The target is EYN54_08210, a UPF0250 family protein from Methylococcales, and the sequence used here may be just one domain of it. The site spans several strands, a loop and a neighbouring helical surface, and the binder is a nanobody of 121 residues.

Target sequence: MTEHTSLLDFPCSFALKVVGHSSPTLKDTVLTIIQNHVAEIDKSTVKSRPSKNGKYTALTVTIVATSQVQLDAIYHDLTDCDAIVMAL

Starting nanobody: QVQLQESGGGVVGPGGSLRLACAFSGRNFNIKQAAWFRQTPGEERDFVAAINFTTGALSYGDFVEGRFTITRDNAKNTVNLQMNFLKPEDTADYYCAALDVTVIGHFPSYWGQGTQVTVSS

Structure prediction before any mutation:
Amino acid sequence: MTEHTSLLDFPCSFALKVVGHSSPTLKDTVLTIIQNHVAEIDKSTVKSRPSKNGKYTALTVTIVATSQVQLDAIYHDLTDCDAIVMAL
Amino acid sequence: QVQLQESGGGVVGPGGSLRLACAFSGRNFNIKQAAWFRQTPGEERDFVAAINFTTGALSYGDFVEGRFTITRDNAKNTVNLQMNFLKPEDTADYYCAALDVTVIGHFPSYWGQGTQVTVSS
Repeated sequence: MTEHTSLLDFPCSFALKVVGHSSPTLKDTVLTIIQNHVAEIDKSTVKSRPSKNGKYTALTVTIVATSQVQLDAIYHDLTDCDAIVMAL
Repeated sequence: QVQLQESGGGVVGPGGSLRLACAFSGRNFNIKQAAWFRQTPGEERDFVAAINFTTGALSYGDFVEGRFTITRDNAKNTVNLQMNFLKPEDTADYYCAALDVTVIGHFPSYWGQGTQVTVSS
């Protein structure tokens, strides 16, 4: 059976969700990775929610994605980062 | 493309145990990471546990406090969450999520439909 893969209509607003180990540098690390592939990030839209005891931080970074190649490169770099537990 | 199906939710008394399963099915999928999240009405989904399929690394949310164990069963294509010493605060919808690599350079993510866990006397 051939599966039909849904493609995003680019450009589109895309919310990257990242769970990482809490640290003073986690947000900057994640933003630096994303900024290698995105011209501008509206930093006022970045959401950060630490876990109750501060072990993990959930970040949501909303970007304007311009291609699937761009998104794949971002996810590749995020999943290679030791500070990041999960990228969704 | 992969489909995720959660099972194992139910009603249990305080101190009880449940085992959740997230089954992966479909064609041409390769899961890189999987995780469990939970959600109560009106709140955002909270991180419960994650497993990295490449490295085997495990991570647990801070409210877990050693009570839950995430495991992978390659033979059944499942990721399981053993939940012990359940508290009323654990009452939530539990969601499985996965990061899939189906084509070189493609990283789609998927969520299951959820399974309800209710801890009450």

Residues are numbered sequentially along each chain, not by an antibody scheme. All the structures and binding outcomes that follow are computed predictions, and none comes from an experiment.

At the outset, the nanobody's framework residues Phe37, Phe47 and Trp111 cover a hydrophobic patch formed by the target's Val19, Tyr56, Val85 and Leu88. The binder's Glu44 and Asp46 form salt bridges with target Arg49, and its Asp62 hydrogen-bonds to the loop beginning at Ser51. CDR1 lies against target Met86, while CDR3 reaches Gln68, Asp72 and Tyr75. Each step is compared with the parent, the best design up to that point.

## Step 1: Lys32Val

We begin in CDR1 with Lys32Val, and predicted binding is reduced. The long lysine rests against the target's Thr79, whereas valine makes no lasting contact, probably because it is too short. We keep the starting design.

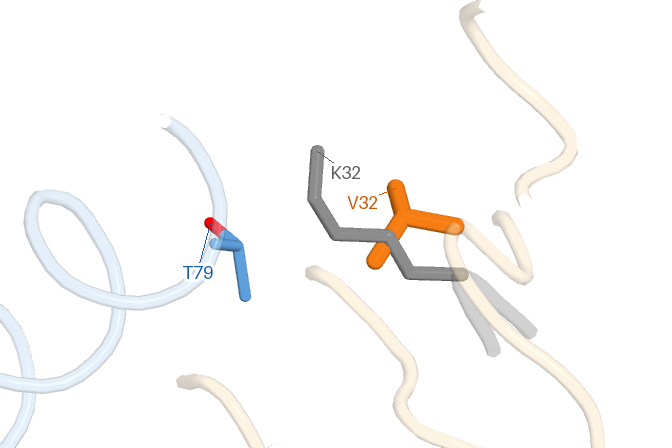
Lys32Val beside Thr79, with the old side chain in gray, the new one in orange and the target's residues in blue. Dashes in these pictures mark polar contacts in a single prediction; the description keeps to bonds found in a majority of the models.

## Step 2: Asp100Thr

Asp100Thr, in CDR3, is predicted to be beneficial. Neither residue touches the target consistently, so the contacts offer no explanation, although losing a negative charge could affect the loop indirectly. This variant becomes the parent.

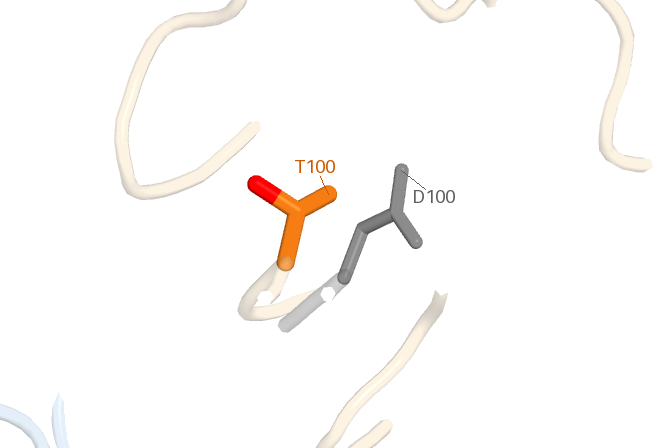
Asp100Thr, with no target residue near enough to be drawn.

## Step 3: Ser59Arg

With Ser59Arg in CDR2, predicted binding is reduced. Serine only grazes the target's Tyr56 and Val85, and arginine packs against both. However, the binder's Phe47 loses Val85, Tyr60 loses its backbone hydrogen bond to Tyr56, and Asp62 rearranges on the target loop. The large side chain seems to gain contact at its neighbours' expense, and Ser59 stays.

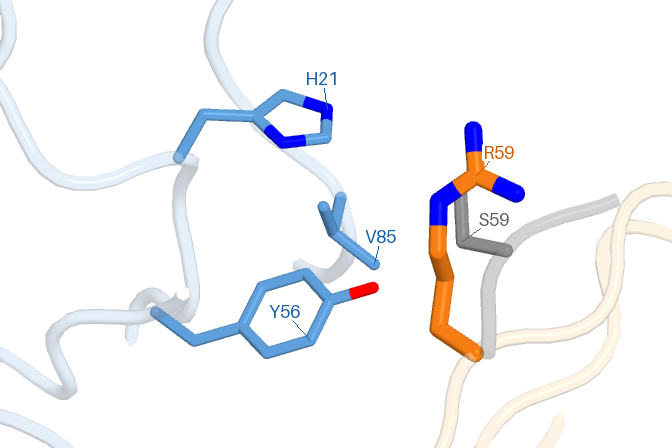
Ser59Arg with the target's His21, Tyr56 and Val85.

## Step 4: Ala34Asn and Ala97Ile

Together, Ala34Asn in CDR1 and Ala97Ile in CDR3 are predicted to be deleterious. Ala34 brushes the target's Met86 and Ala97 sits against Leu88, but neither larger residue holds a contact. The whole nanobody shifts, its Phe37 trades Val19 for Met86, and its Arg45 and Asp46 lose their bonds to target Arg49. Crowding is plausible, though we cannot say which replacement causes it. Both are dropped.

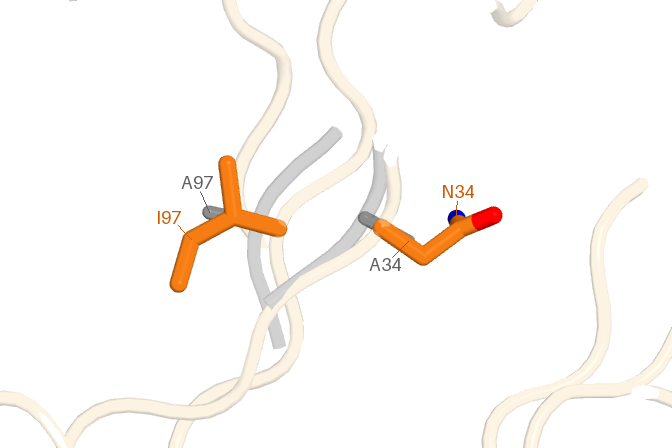
Ala97Ile and Ala34Asn, with the old binder laid onto the new pose and no target residue close enough to show.

## Step 5: Ser109Asp

Ser109Asp, in CDR3, greatly reduces predicted binding. Serine packs against the target's Leu88, but with aspartate the complex has no reliable modelled arrangement. A negative charge may be poorly accommodated beside this hydrophobic residue, which also ends the modelled chain. The parent stands.

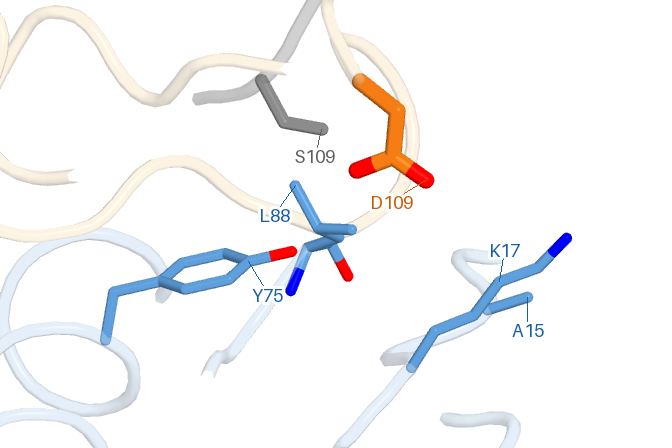
Ser109Asp laid onto the earlier design's pose, with the target's Ala15, Lys17, Tyr75 and Leu88.

## Step 6: Phe107Tyr

Predicted binding is improved by Phe107Tyr in CDR3. In this parent, the phenylalanine has no persistent contact. Tyrosine lies against the target's Asp72, Tyr75 and His76, and its backbone hydrogen-bonds to Asp72. The gain may reflect a better seated loop rather than a bond from the new hydroxyl. We carry Tyr107 forward.

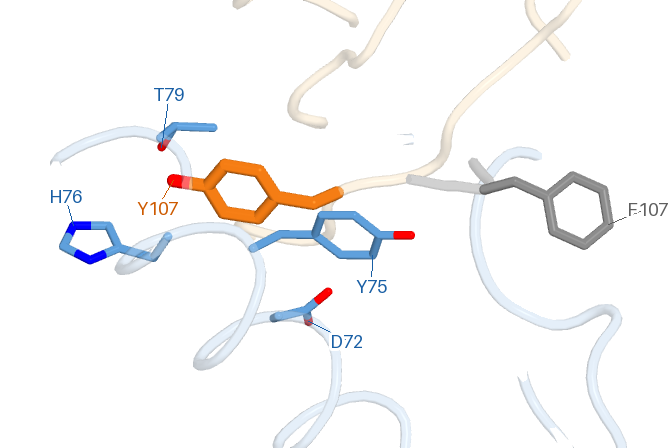
Phe107Tyr with the target's Asp72, Tyr75, His76 and Thr79, the old binder laid onto the new pose.

## Step 7: Ala35Leu and Ser109Ala

Combining Ala35Leu in CDR1 with Ser109Ala in CDR3 is predicted to be strongly deleterious. The original residues touch the target's Met86 and Leu88 respectively, and the variant cannot be placed on the target with confidence. Leucine may be too bulky, or the serine hydroxyl may matter. Neither replacement is kept.

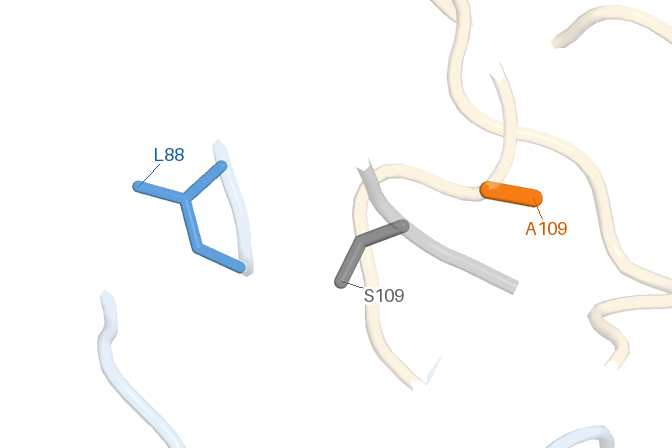
Ser109Ala beside the target's Leu88.

## Step 8: Gln33Asp and Gly105Ile

Next come Gln33Asp in CDR1 and Gly105Ile in CDR3, and predicted binding is sharply reduced. Gln33 hydrogen-bonds to the target backbone at Val85 and Ala87. Aspartate, shorter and unable to donate a hydrogen bond from its side chain, retains only the packing on Met86. Ile105 loses glycine's faint contact with target Asp72 and may restrict the loop. Either could be responsible, and we discard both.

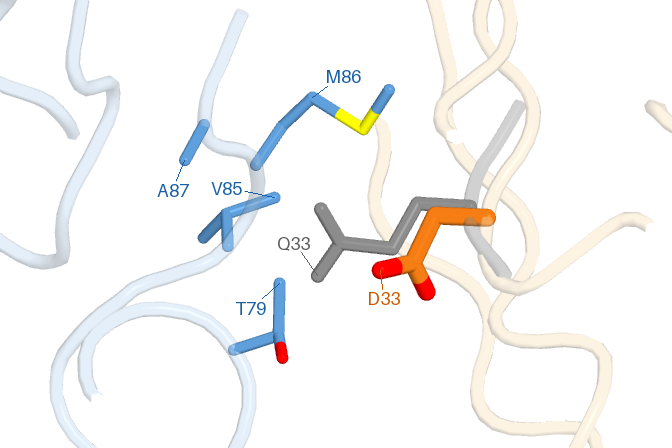
Gln33Asp with the target's Thr79, Val85, Met86 and Ala87.

## Step 9: Asn30Thr and Pro108Arg

Asn30Thr in CDR1, paired with Pro108Arg in CDR3, improves predicted binding. Position 30 stays clear of the target, and arginine gives up proline's glancing contact with His4 and Thr5. Elsewhere, the binder's Tyr107 gains a backbone hydrogen bond to Gln68, while Gln33 loses its bond to Val85. Removing proline may let CDR3 settle differently, but the credit belongs to the pair, and both enter the parent.

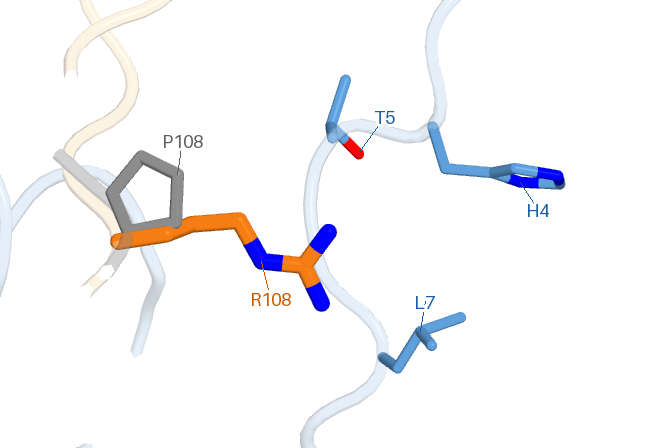
Pro108Arg with the target's His4, Thr5 and Leu7.

## Step 10: Tyr107Phe

The reversal Tyr107Phe leaves predicted binding unchanged. Phenylalanine now matches tyrosine, bonding through its backbone to the target's Gln68 and Asp72 and packing against Asp72, Tyr75 and His76. The hydroxyl appears dispensable in this parent, which nevertheless keeps Tyr107.

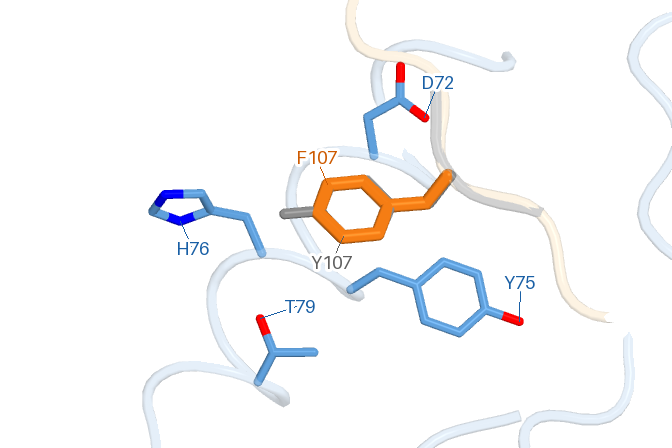
Tyr107Phe with the target's Asp72, Tyr75, His76 and Thr79.

## Step 11: Leu99Arg

For Leu99Arg in CDR3, predicted binding is greatly reduced. Arginine preserves leucine's packing on the target's Tyr75 and adds a hydrogen bond to the Ala87 backbone. Meanwhile, the binder's Gln33 switches from Ala87 to Val85, and Asp62 lets go of Lys55. Arginine may be displacing Gln33 while bringing charge into a space suited to leucine. We retain Leu99.

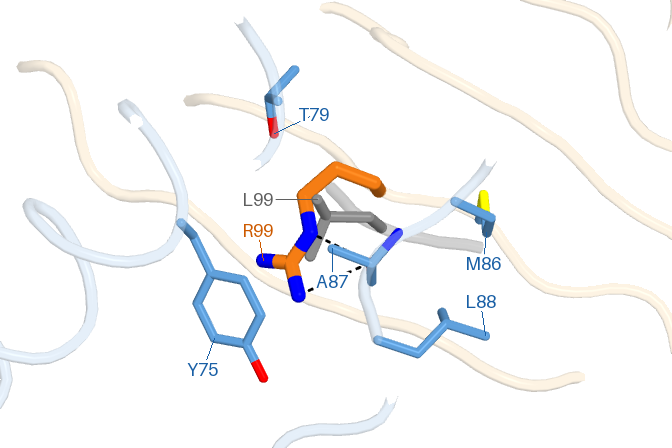
Leu99Arg with the target's Tyr75, Thr79, Met86, Ala87 and Leu88.

## Step 12: Arg108Gln

Arg108Gln is predicted to be neutral. Arginine has no stable partner on the target, and glutamine only skims Leu7. This suggests that the gain in step 9 does not depend on a positive charge here. Arg108 remains.

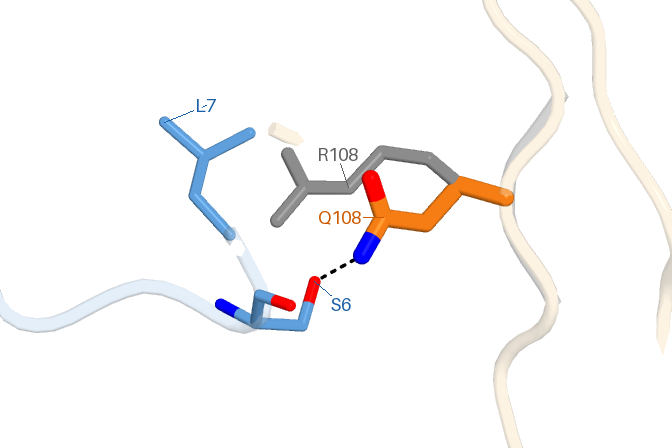
Arg108Gln with the target's Ser6 and Leu7.

## Step 13: Arg27Asn

In CDR1, Arg27Asn leaves predicted binding essentially unchanged. Neither side chain engages the target steadily, which fits a position outside the interface. The parent stays as it is.

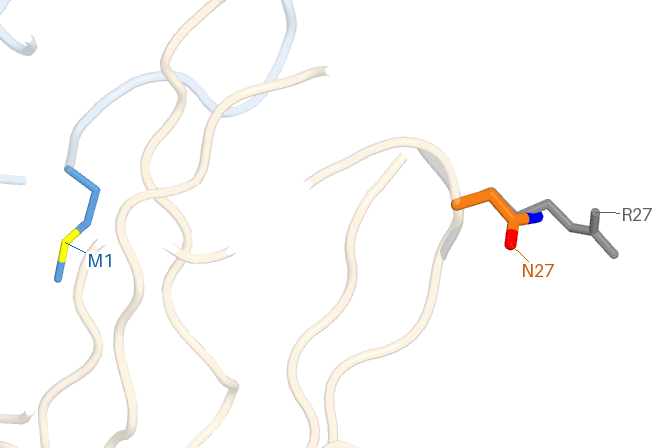
Arg27Asn with the target's Met1.

## Step 14: Ser59Asn

Ser59Asn is neutral in the prediction. Both residues pack on the target's Tyr56 and Val85, and asparagine adds a hydrogen bond to Tyr56. A modest polar side chain seems to fit where arginine disturbs its neighbours, but the extra bond brings no clear predicted gain. We keep serine.

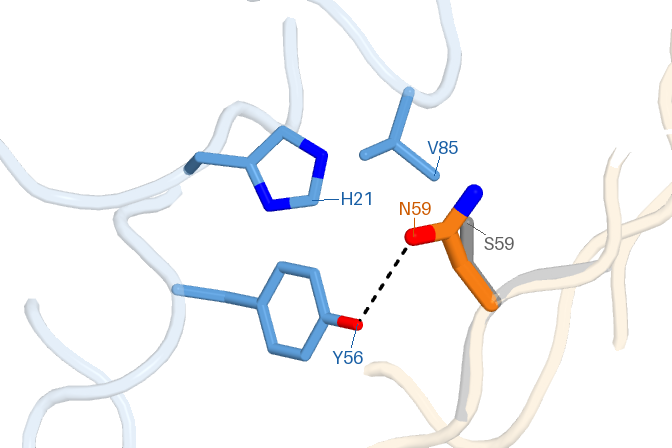
Ser59Asn with the target's His21, Tyr56 and Val85.

## Step 15: Tyr107Asn

With Tyr107Asn, predicted binding is again unchanged. Asparagine loses the packing on target Asp72 and His76, but still touches Tyr75, keeps the backbone bonds to Gln68 and Asp72, and adds a side-chain bond to Asp72. Backbone placement may therefore matter more than the ring. Tyr107 stays in the parent.

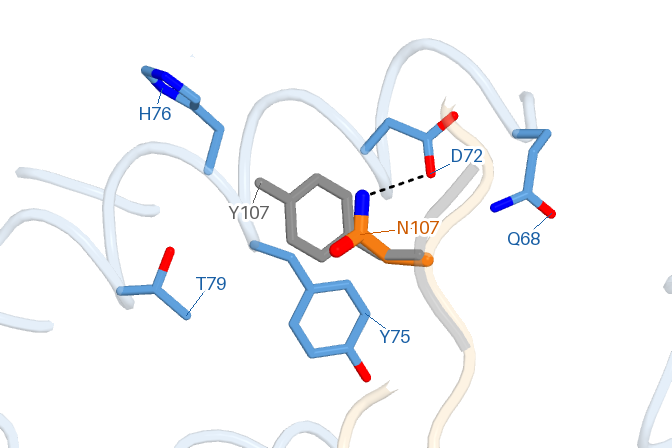
Tyr107Asn with the target's Gln68, Asp72, Tyr75, His76 and Thr79.

## Step 16: Leu99Asp and Ser109Ala

Leu99Asp with Ser109Ala is predicted to be highly deleterious. Alanine still touches the target's Leu88, but aspartate leaves Tyr75 for Met86 and the Ala87 backbone. The binder also loses hydrogen bonds from Gln33 to Ala87, His106 to Asp72 and Tyr107 to Gln68. These changes hint at position 99, yet Ser109Ala also appears in step 7 and cannot be cleared. Neither goes forward.

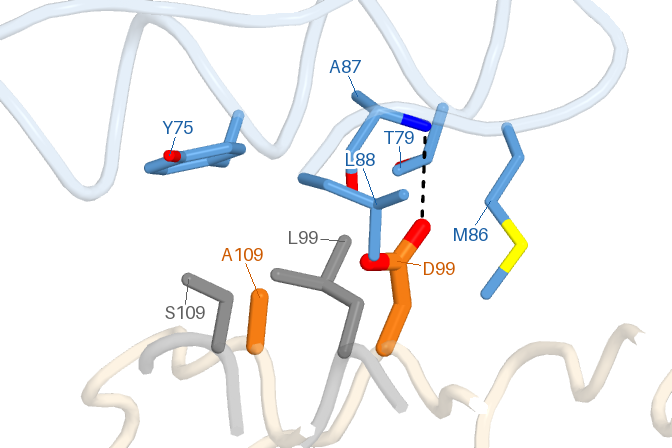
Leu99Asp and Ser109Ala with the target's Tyr75, Thr79, Met86, Ala87 and Leu88.

## Step 17: Leu99Phe

Leu99Phe substantially reduces predicted binding. The ring keeps the contact with target Tyr75 and reaches Thr79, but the binder's Gln33 again moves from Ala87 to Val85, and Arg45 loses its backbone bond to Arg49. Hydrophobicity alone is apparently insufficient, and leucine's size and shape seem to matter too. Leucine stays.

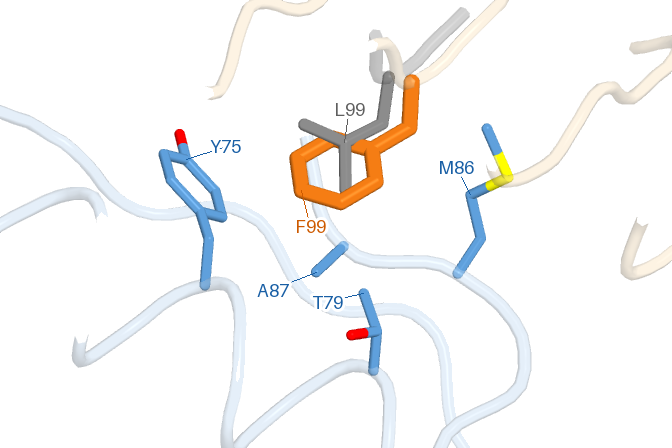
Leu99Phe with the target's Tyr75, Thr79, Met86 and Ala87.

## Step 18: Ala35Phe and Tyr107Phe

When Ala35Phe accompanies Tyr107Phe, predicted binding is reduced. Position 107 keeps its contacts, and that replacement alone is predicted to be neutral, so Phe35 is the likely cause. It touches target Leu88 as well as Met86, but the binder's Gln33 loses Met86 and Ala87, and Phe37 moves from Val19 to Met86. The ring probably crowds both neighbours, and the pair is set aside.

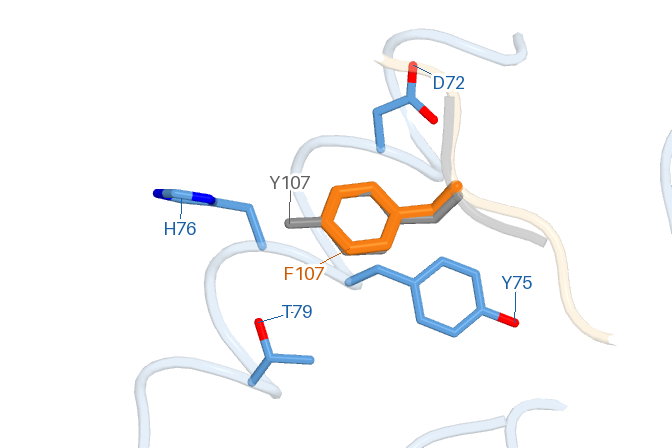
Tyr107Phe with the target's Asp72, Tyr75, His76 and Thr79.

## Step 19: Ser109Arg

Ser109Arg is predicted to be neutral. Arginine keeps serine's contact with the target's Leu88, adds packing on Phe14, and forms hydrogen bonds involving Thr5, Ala15 and Leu88. There seems to be room here, so the result with aspartate more likely reflects charge than size. The parent keeps Ser109.

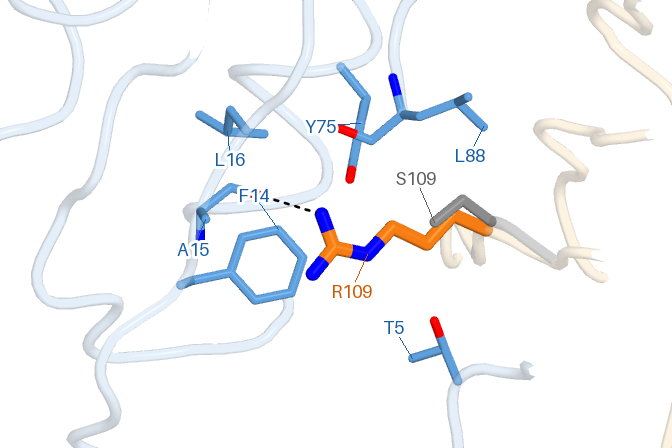
Ser109Arg with the target's Thr5, Phe14, Ala15, Leu16, Tyr75 and Leu88.

## What this target wants

The best design is the one from step 9, carrying Asn30Thr, Asp100Thr, Phe107Tyr and Pro108Arg. Its predicted binding is greatly improved over the start, and its interface is modelled with confidence.

Final nanobody: QVQLQESGGGVVGPGGSLRLACAFSGRNFTIKQAAWFRQTPGEERDFVAAINFTTGALSYGDFVEGRFTITRDNAKNTVNLQMNFLKPEDTADYYCAALTVTVIGHYRSYWGQGTQVTVSS

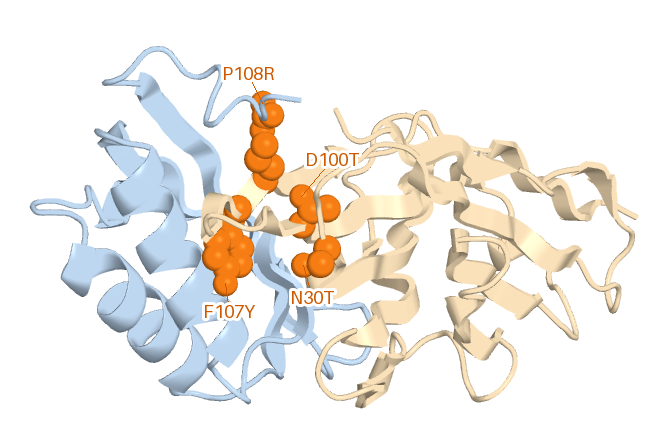
The final complex, with the target in pale blue, the binder in pale orange and the side chains that differ from the start as orange spheres.

The modelled interface rests heavily on the binder's framework. Phe37, Phe47 and Trp111 cover the target's hydrophobic strand residues, Glu44 and Asp46 pair with Arg49, Tyr60 bonds through its backbone to Tyr56, and Asp62 holds the Ser51 loop. None of these positions is varied, so their importance is inferred from contacts alone.

Around the target's Tyr75 and its Met86 to Leu88 segment, the predictions favor a close fit. They prefer leucine at binder position 99 and, on evidence from paired replacements, glutamine at 33 and alanine at 35 and 97. Position 59 suits a small polar residue. Along the target helix, they favor a CDR3 backbone that bonds to Gln68 and Asp72, and with that in place, position 107 accepts tyrosine, phenylalanine or asparagine. They also favor Thr100 and the pairing of Thr30 with Arg108, though none of these steadily touches the target.

The predictions argue against valine at 32, bulk at 35, arginine at 59, charged or aromatic residues at 99, and aspartate at 109. Above all, they favor keeping the existing contacts intact, since a side chain that touches more of this target often does so by displacing its neighbours.